# Minibinder variants against an Oceanidesulfovibrio flagellar brake protein

The target is a flagellar brake protein from Oceanidesulfovibrio, possibly a single domain of it.

Target sequence: MGWDKMDLPIGHEMLVQFEGEKARFKSAYYGQKPEEFLIIQMPGIPGIREKLLNGSGLVIRYFVSGRVYGFKAHSMGHVVRPCPLIFLSYPHSVESLNLRQNERVNTFLDAQGTIDDVTMQGVILDLSAGGCMLMVNRSTGVSWPNLDPGQIIHLEFALGKNEEPLRILSQTISARKDPERIRLGIKFILNTEKEADAAAVKKLEKYIGTISGFLRGEF

Starting binder sequence: MNKEKVIEFAKFIQDLMGGNKQLSELFDQLIKALLSEIDDDISDEEFFREIRKEIIRVFDEKQRRFR

The two are predicted to dock like this:
């Protein structure tokens, strides 16, 4: 899903938020150079140029057809003449964001993923209650299953030492194939009306909260 | 140094990071090494602050290598 497939008119309202801050600032879409950058209006706030030069991460949100969409970006540069603009890193994917409820944390969890009876060994590098990113090392001469988005994948992984593995039915939603590595974006298929799935969500949420706190210094 | 607190910390790290065998073994070795080299002059608070910093540094380095 590429950004260049979106038909946003010039002036379409966008909200800009610096990562780690609560405030959201009004901006507008001003165009793009596909695969290189997006252009938005610079919000008129004190000290914004200094924040942009310090390389602060940005979250951009906008509405289309009654849905909220978002992506993460960083400033690649800005200008103040002839009008104040920010040049943003080009997003390769855009999705509905729930920044308060589906916190995603960096992890390092050994995992197995099975597609069409082919089991892959890998590592989960980030995790939320609703999904994860699975990295698998590429090996020369190995036959791979179909890795296109939309594949059913059965995940198995343990959250800690000597813990019973979670077994979660899931679906691939993205795949990035490099010469040495394959990175799969994965959405969990969980029905919280089922007792086992509700228990898995609780374990995931507890783990995510604990590791997030540790990384922030809350030991 | 309070051995009970160190054992409790080591268990906490294994509950948190032990989902990866290699990292679990690395952090277990790191905690043991730091215990054997600790100067008795360092406070418990300083010790756990330093261990946490080292664990996060190693974790972040592996993240950069694999992402």
């Amino acid at each position: 899903m590429g950004w260049d497939k979106m038909d946003l008119p010039i002036g379409h309202e966008m909200l800009v938020q610096f990562e780690g801050e609560k405030a959201r600032f009004k901006s507008a879409y001003y165009g793009q150079k596909p695969e290189e950058f997006l252009i938005i209006q610079m919000p008129g706030i004190p000290g914004i140029r200094e924040k942009l030069l310090n390389g602060s991460g940005l979250v951009i949100r906008y509405f289309v057809s009654g849905r909220v969409y978002g992506f993460k970006a960083h400033s690649m540069g800005h200008v103040v003449r002839p009008c104040p603009l920010i040049f943003l890193s080009y997003p390769h994917s855009v999705e509905s964001l729930n920044l308060r409820q589906n916190e995603r944390v960096n992890t390092f969890l050994d995992a197995q993923g099975t597609i069409d009876d082919v089991t892959m060994q890998g590592v989960i590098l980030d995790l939320s209650a609703g999904g994860c990113m699975l990295m698998v090392n590429r090996s020369t001469g190995v036959s791979w299953p179909n890795l296109d988005p939309g594949q059913i994948i059965h995940l198995e992984f343990a959250l800690g030492k000597n813990e019973e593995p979670l077994r979660i039915l899931s679906q691939t939603i993205s795949a990035r194939k490099d010469p040495e590595r394959i990175r799969l974006g994965i959405k969990f298929i969980l029905n919280t009306e089922k007792e086992a799935d509700a228990a898995a969500v609780k374990k995931l949420e507890k783990y995510i909260g604990t590791i997030s706190g540790f990384l922030r210094g809350e030991f | 140094m309070n051995k009970e607190k160190v054992i409790e910390f080591a268990k906490f790290i294994q509950d948190l990071m032990g989902g990866n065998k290699q990292l679990s073994e690395l952090f277990d070795q790191l905690i043991k090494a730091l215990l054997s080299e600790i100067d008795d002059d360092i406070s418990d608070e300083e010790f756990f602050r330093e261990i946490r910093k080292e664990i996060i540094r190693v974790f972040d380095e592996k993240q950069r290598r694999f992402r």

Every structure and outcome here is a computed prediction, not a laboratory measurement.

## 1. F12V, I56V and F66Q

With F12V, I56V and F66Q, predicted binding weakens sharply. In the starting design, the first baseline, binder F12 in helix 1 lies against target T210, F214 and F219. In helix 3, I56 meets target F214 and L215, and F66 covers target F108, L125 and M135. The variant has no reliable bound model. All three mutations remove nonpolar surface, a plausible cause, but their effects cannot be separated. The baseline stays.

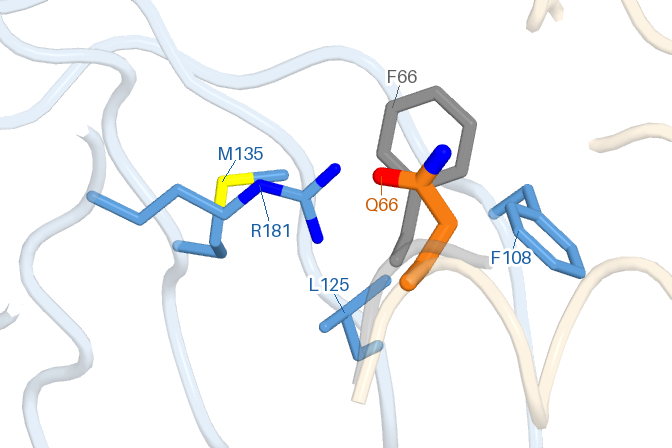
F66Q beside target F108, L125, M135 and R181, with the old side chain gray, the new one orange and target residues blue. These views use one predicted model apiece and draw its polar contacts as dashes; some don't hold up in repeat predictions, and the text doesn't count them.

## 2. R52H

The R52H form of the binder is predicted to grip the target far less tightly. Binder R52, in helix 3, rests against target F214. The shorter histidine yields no dependable complex in this sequence, so the contacts cannot explain the loss. The mutation is not kept.

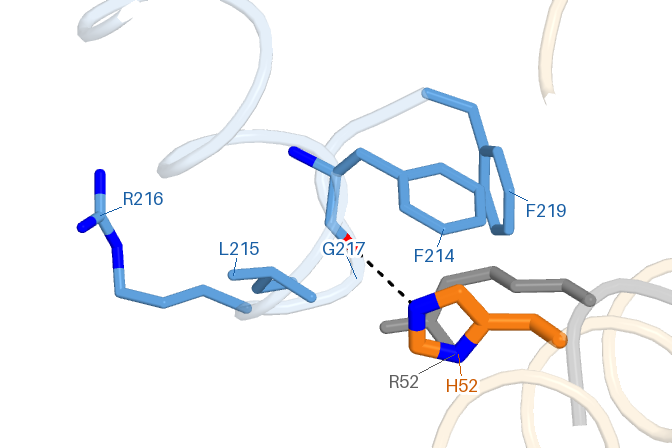
R52H near target F214, L215, G217 and F219.

## 3. L23I and R67P

If L23I and R67P were made, binding would probably be severely compromised. Binder L23, in helix 2, touches target F108. The terminal R67 forms a salt bridge with target D126 and hydrogen bonds to the backbone of target L125. Proline can supply neither interaction, though the altered branching at position 23 may also matter. The placement of this variant is uncertain, and the baseline stands.

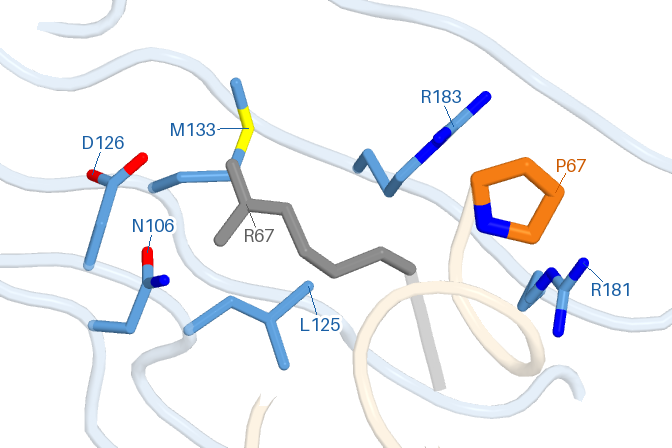
R67P near target L125, D126 and R183.

## 4. G19N, A33S and K62Y

With G19N, A33S and K62Y, predicted binding holds roughly steady. In the loop after helix 1, binder G19 makes a backbone hydrogen bond with target D110. Asparagine pairs its backbone with target F108 instead, touches L109 and bonds to the D110 backbone. Binder Y62 meets target F108 as lysine did, and position 33 stays off the interface.

Elsewhere, binder F12 loses its packing while M1, V6 and F9 gain contacts with target F219 or F214. The gains and losses may cancel. None of these mutations carries forward.

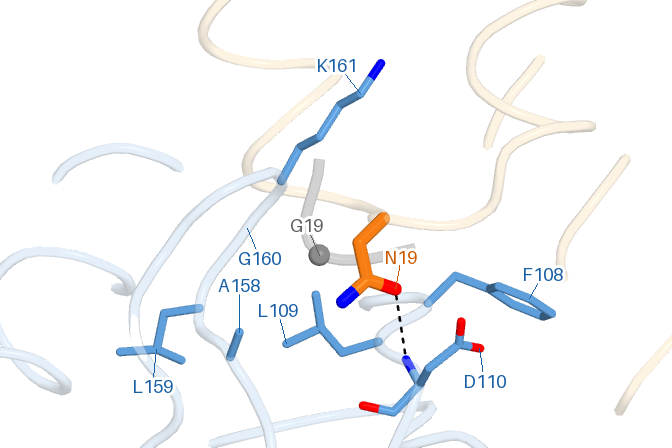
G19N beside target F108, L109 and D110.

## 5. R67F

The R67F form is expected to hold the target much less tightly. Phenylalanine offers no charge to target D126 and no side-chain hydrogen bond to the backbone of target L125, and the complex cannot be modelled with confidence. This mutation stands alone, so together with the proline result it suggests that the binder's tail needs arginine's polar interactions more than bulk. R67 stays.

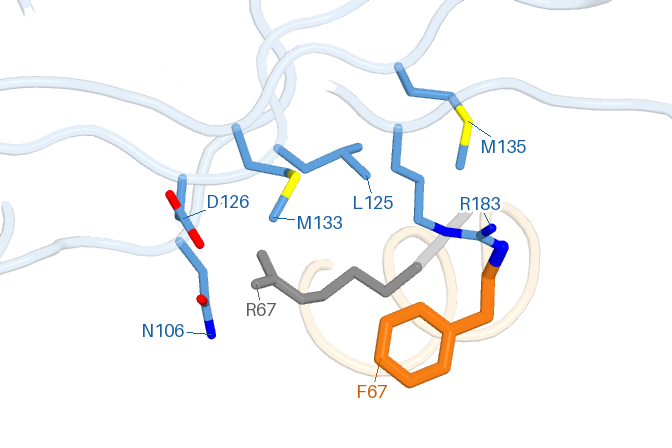
R67F near target L125, D126, M133 and R183.

## 6. M17L and F48K

If M17L and F48K were made, binding would probably improve. Binder M17, at the end of helix 1, touches target F214, whereas L17 has no consistent contact in this model. Position 48, in helix 3, makes none before or after.

The changes around them may matter more. Binder F9 gains target F214, F59 gains target I211, and binder D15 no longer sits near the like charge of target E163, although L16 loses a hydrogen bond to target Y207. An indirect adjustment of the helices is plausible, but neither mutation can be credited alone. Both enter the baseline.

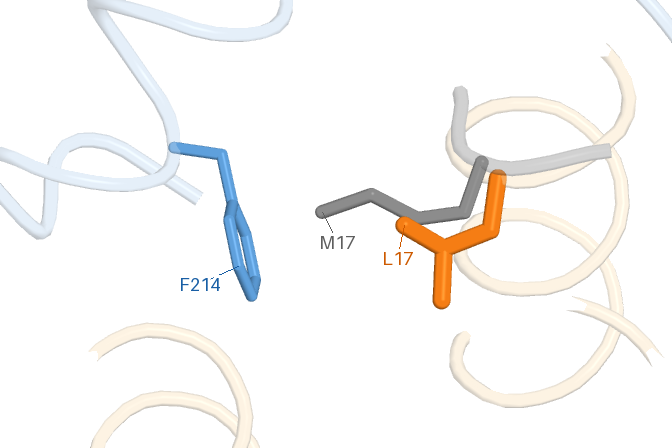
M17L beside target F214.

## 7. R52V, F59Y and K62D

With R52V, F59Y and K62D, predicted binding falls steeply. All three lie in helix 3. In this baseline, R52 hydrogen bonds to the backbones of target F214 and F219, F59 sits against target F108 and I211, and K62 touches target F108. Valine cannot make those bonds, tyrosine brings a hydroxyl to a nonpolar patch, and aspartate has little chain to lay against a ring. With no trustworthy bound structure, any of these could be responsible. The baseline is unchanged.

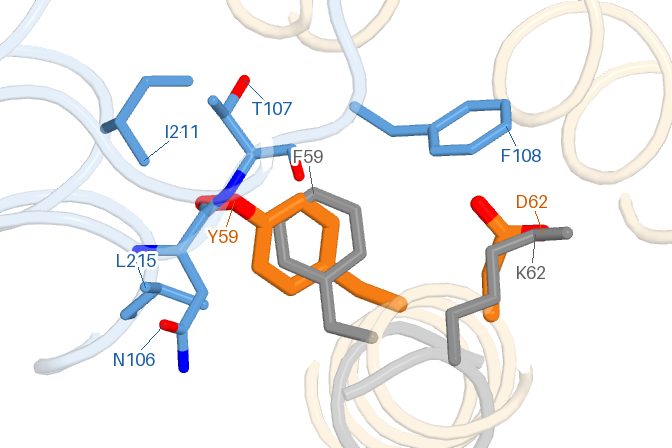
F59Y and K62D near target F108, I211 and L215.

## 8. N20A and F66W

The binder carrying N20A and F66W is predicted to grip far less tightly. In the loop, binder N20 touches target F108 and hydrogen bonds to target D110. Alanine keeps the F108 contact and adds a backbone bond there, but loses the bond to D110, as does neighbouring G19. Binder W66 retains target L125 and M135, adds F108 and V123, and stops packing against R181.

Since the larger ring finds room, the loop's release of D110 is the likelier cause, though this pair does not isolate it. The variant is set aside.

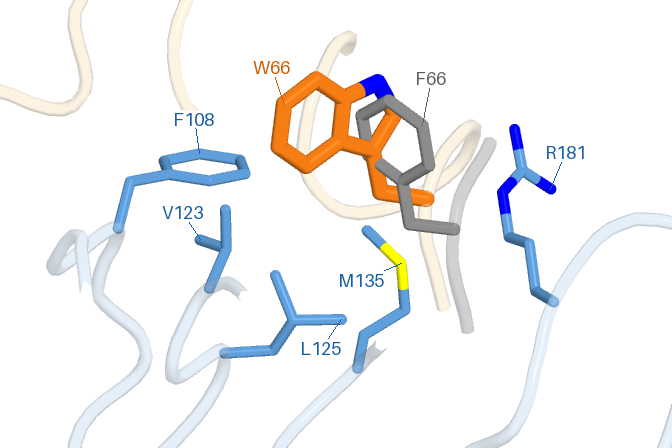
F66W among target F108, V123, L125, M135 and R181.

## 9. F27L, K62E and F66W

If F27L, K62E and F66W were made, binding would probably be stronger. Binder W66 again spreads across target F108, V123, L125 and M135, a nonpolar surface that suits a broad indole ring. E62 touches target F108 as K62 did, and position 27 in helix 2 has no steady contact. Binder D15 and L16 gain hydrogen bonds to target K161 and Y207, while F12 and F59 give up some packing.

Tryptophan may contribute, but the gain belongs to the set. Its presence here also strengthens the case against N20A in variant 8. All three mutations join the baseline.

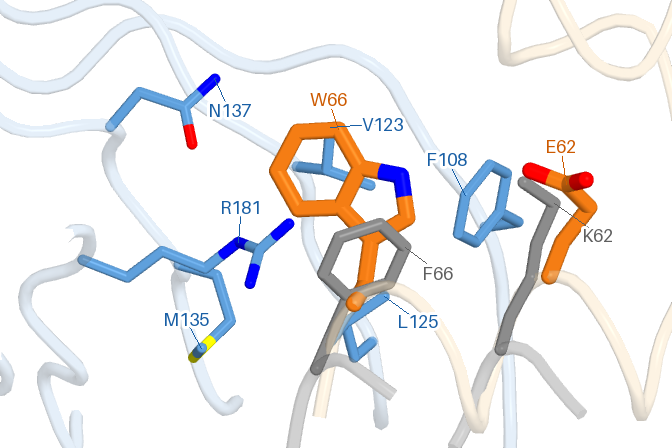
F66W and K62E with target F108, V123, L125, M135 and N137.

## 10. S24N

With S24N, computed binding stays about level. Binder S24, in helix 2, has no regular target partner, and the longer asparagine reaches target K161. Binder I56 gains target F214, but L16 loses it and F59 loses target L215. Touching a flexible lysine at the edge of the site seems to add little. S24 remains.

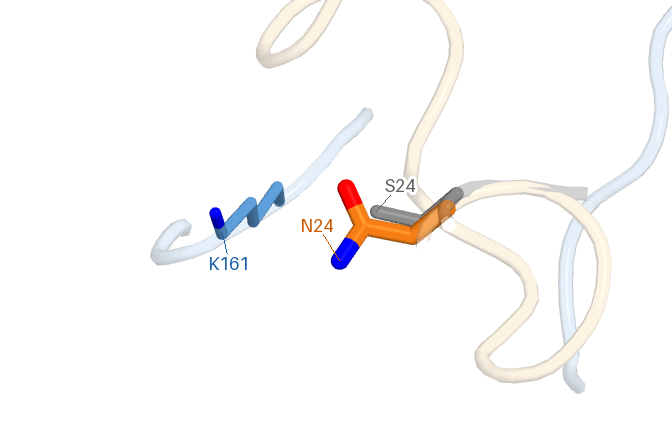
S24N beside target K161.

## 11. R52V, I55A and Q63V

The form with R52V, I55A and Q63V is expected to bind much more weakly. Binder R52 and I55 both lean on target F214, and R52 also bonds to the backbone of target F219. Binder Q63 hydrogen bonds to the backbones of target T107 and L125. The replacements shrink all three side chains and remove their hydrogen-bonding groups, and valine favors helices poorly. No convincing complex emerges to show which change matters most. The baseline holds.

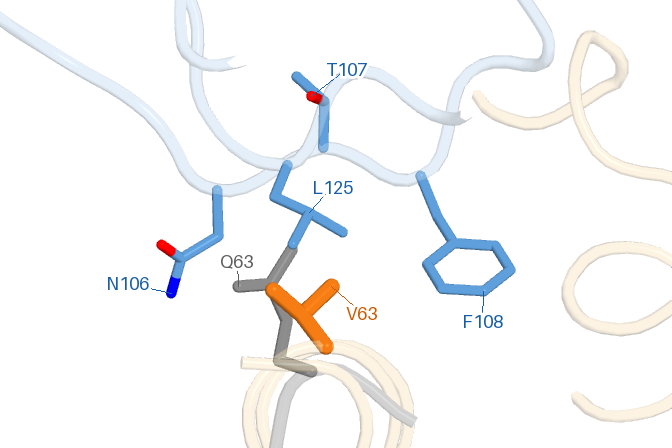
Q63V near target N106, T107, F108 and L125.

## 12. R52H

If R52H were made in the present baseline, binding would probably improve. Arginine touches target F214 and G217 and bonds to the F219 backbone. Histidine instead lies against both target rings, F214 and F219, and bonds to the F214 backbone. Binder R49 now reaches target F219 and the G217 backbone, and F59 regains target F108, while F12 leaves target F219.

A compact ring that can also hydrogen bond appears to suit this spot, and may leave room for R49. Yet the same mutation is predicted to be very damaging in variant 2, so its value depends on the mutations acquired since then. H52 enters the baseline.

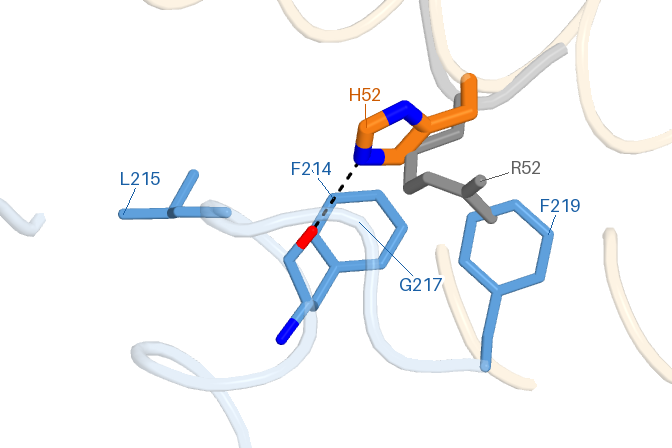
R52H against target F214, L215, G217 and F219.

## 13. N20T

With N20T, predicted binding drops sharply. Binder N20 makes a backbone bond with target F108 and a side-chain bond to target D110. Threonine packs more widely, adding target L109 and V123, but makes neither bond, and binder K21 loses its bond to D110 too. A new hydrogen bond from binder S24 to target K161 does not compensate. As with alanine, the result suggests that this loop depends on precise hydrogen bonding to D110. N20 is retained.

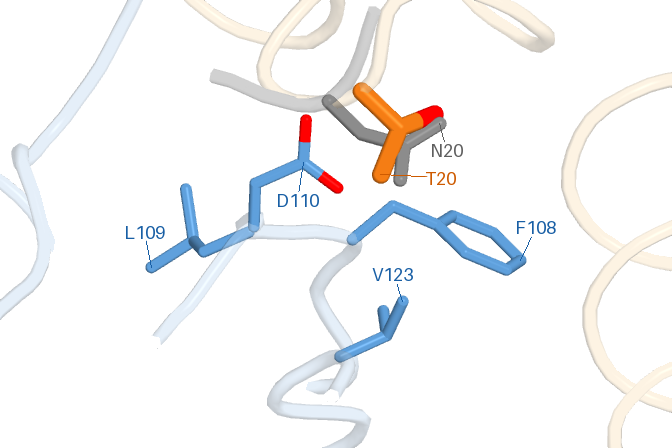
N20T beside target F108, L109, D110 and V123.

## 14. H52V

The H52V form is predicted to hold the target far less tightly. Valine still touches target F214 and F219 but cannot bond to the F214 backbone. Binder R49 also loses its bond to target G217, and F9 loses target F214. Nonpolar contact alone seems insufficient at position 52, consistent with variants 7 and 11, which also carry valine there. H52 stays.

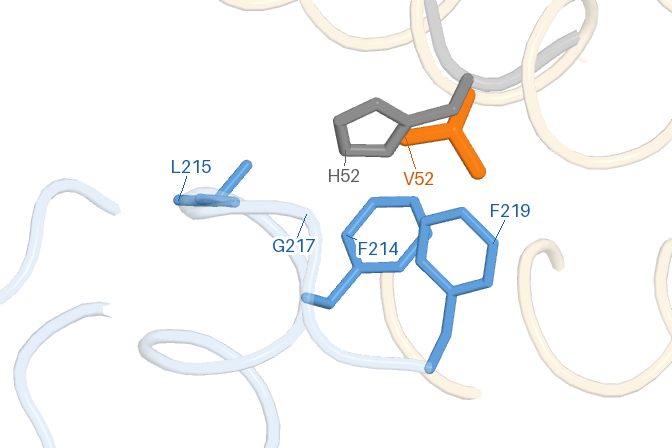
H52V near target F214, G217 and F219.

## 15. L16E, F59Y and E62M

If L16E, F59Y and E62M were made, binding would probably suffer greatly. Binder L16 nestles among target Y207, T210, I211 and F214, and glutamate keeps only T210. Binder Y59 gains a bond to the backbone of target N106 but gives up target T107 and F108. M62 preserves the contact with target F108. A charge in the largely nonpolar L16 site is the most obvious liability, although tyrosine may share the blame. The baseline is kept.

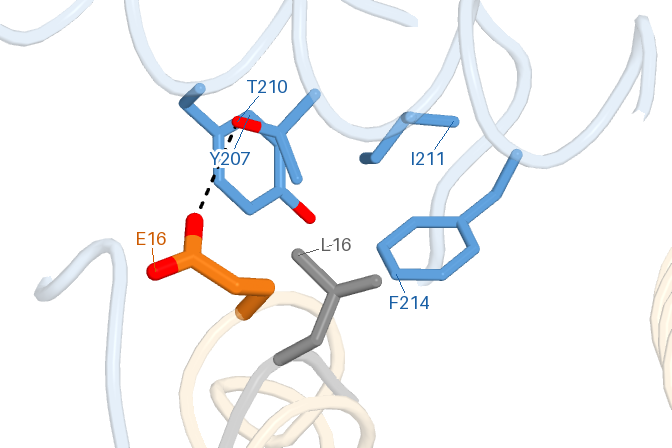
L16E near target Y207, T210, I211 and F214.

## 16. F59V

With F59V, predicted binding weakens. Binder F59 spans target N106, T107, F108 and L215, linking a target loop to its terminal helix. Valine only grazes F108. Hydrogen bonds from binder D15 to target K161 and from R67 to target L125 also disappear. Valine is probably too small to bridge the gap, though the penalty is milder than for N20T or H52V. F59 remains.

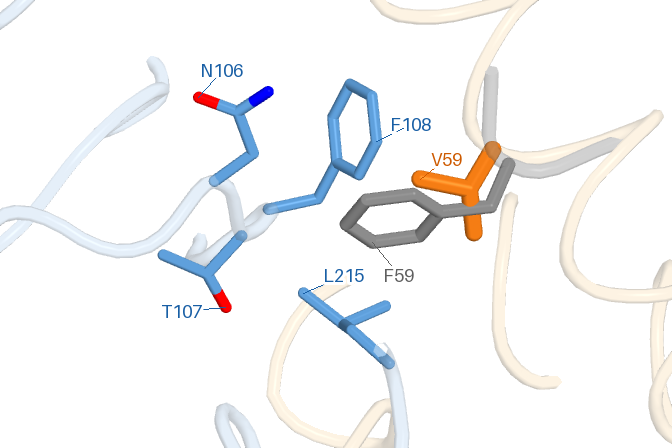
F59V near target N106, T107, F108 and L215.

## 17. N20L and Q63E

The binder with N20L and Q63E is expected to grip much less tightly. Leucine cannot reproduce the side-chain bond from binder N20 to target D110. Glutamate keeps the shape of binder Q63 but loses the amide donor available to the backbones of target T107 and L125. Either could be costly, and the bound arrangement is too uncertain to tell. Neither is adopted.

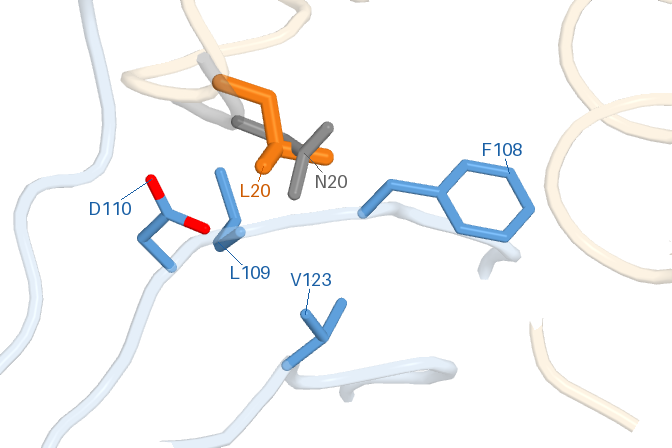
N20L near target F108, L109, D110 and V123.

## 18. D15N, H52K and E62H

If D15N, H52K and E62H were made, binding would probably be badly compromised. The mutated residues keep their partners: N15 pairs with the backbone of target K161, H62 touches target F108, and K52 meets target F214 and F219 and still bonds to the F214 backbone. However, binder R49 loses target G217 and F219, and F9 loses target F214. Lysine may repel the nearby R49, but the contacts only partly explain so large a drop, and no mutation is isolated. The baseline stands.

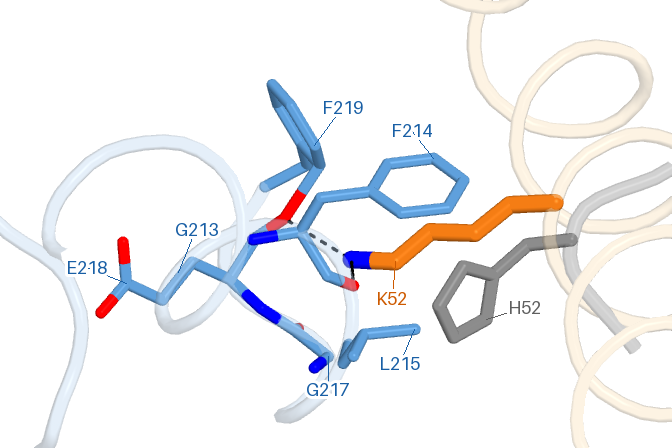
H52K near target F214, G217 and F219.

## The best design and what the target favors

The best design is variant 12, carrying M17L, F27L, F48K, R52H, K62E and F66W. Its interface is modelled with confidence, and its predicted binding is far better than the starting design's.

Final binder sequence: MNKEKVIEFAKFIQDLLGGNKQLSELLDQLIKALLSEIDDDISDEEFKREIHKEIIRVFDEEQRRWR

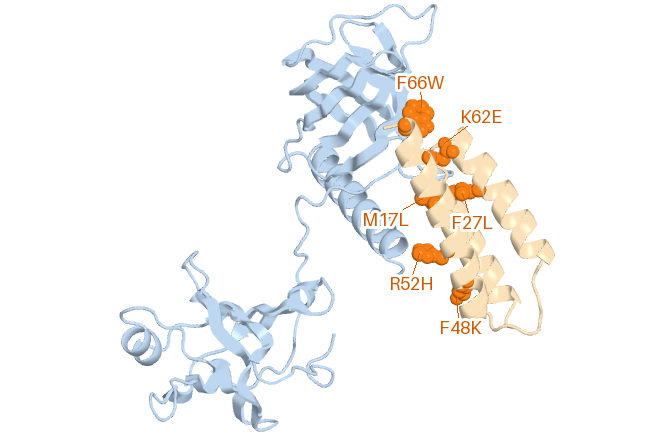
The whole final complex, with the target pale blue, the binder pale orange and side chains that differ from the start as orange spheres.

The predictions favor nonpolar cover on two target surfaces. Binder F9, I13, L16, I55 and I56 gather around target I211, F214 and L215, while W66 covers target F108, V123, L125 and M135. A large ring at binder position 59 bridges the two. Of these positions, only 59 is tested alone.

They also favor specific polar anchors: asparagine at binder position 20 for target D110, arginine at 67 for target D126 and, on less direct evidence, glutamine at 63 for the backbones of target T107 and L125. Histidine is preferred at 52 beside target F214 and F219, but only with the other retained mutations in place. Binder position 62 appears more forgiving, since several side chains keep its contact with target F108.

The predictions argue against shrinking F59, placing valine at 52, replacing R67 with a nonpolar residue and, more tentatively, putting a charge at 16. They especially disfavor trading the N20 hydrogen bonds for extra packing.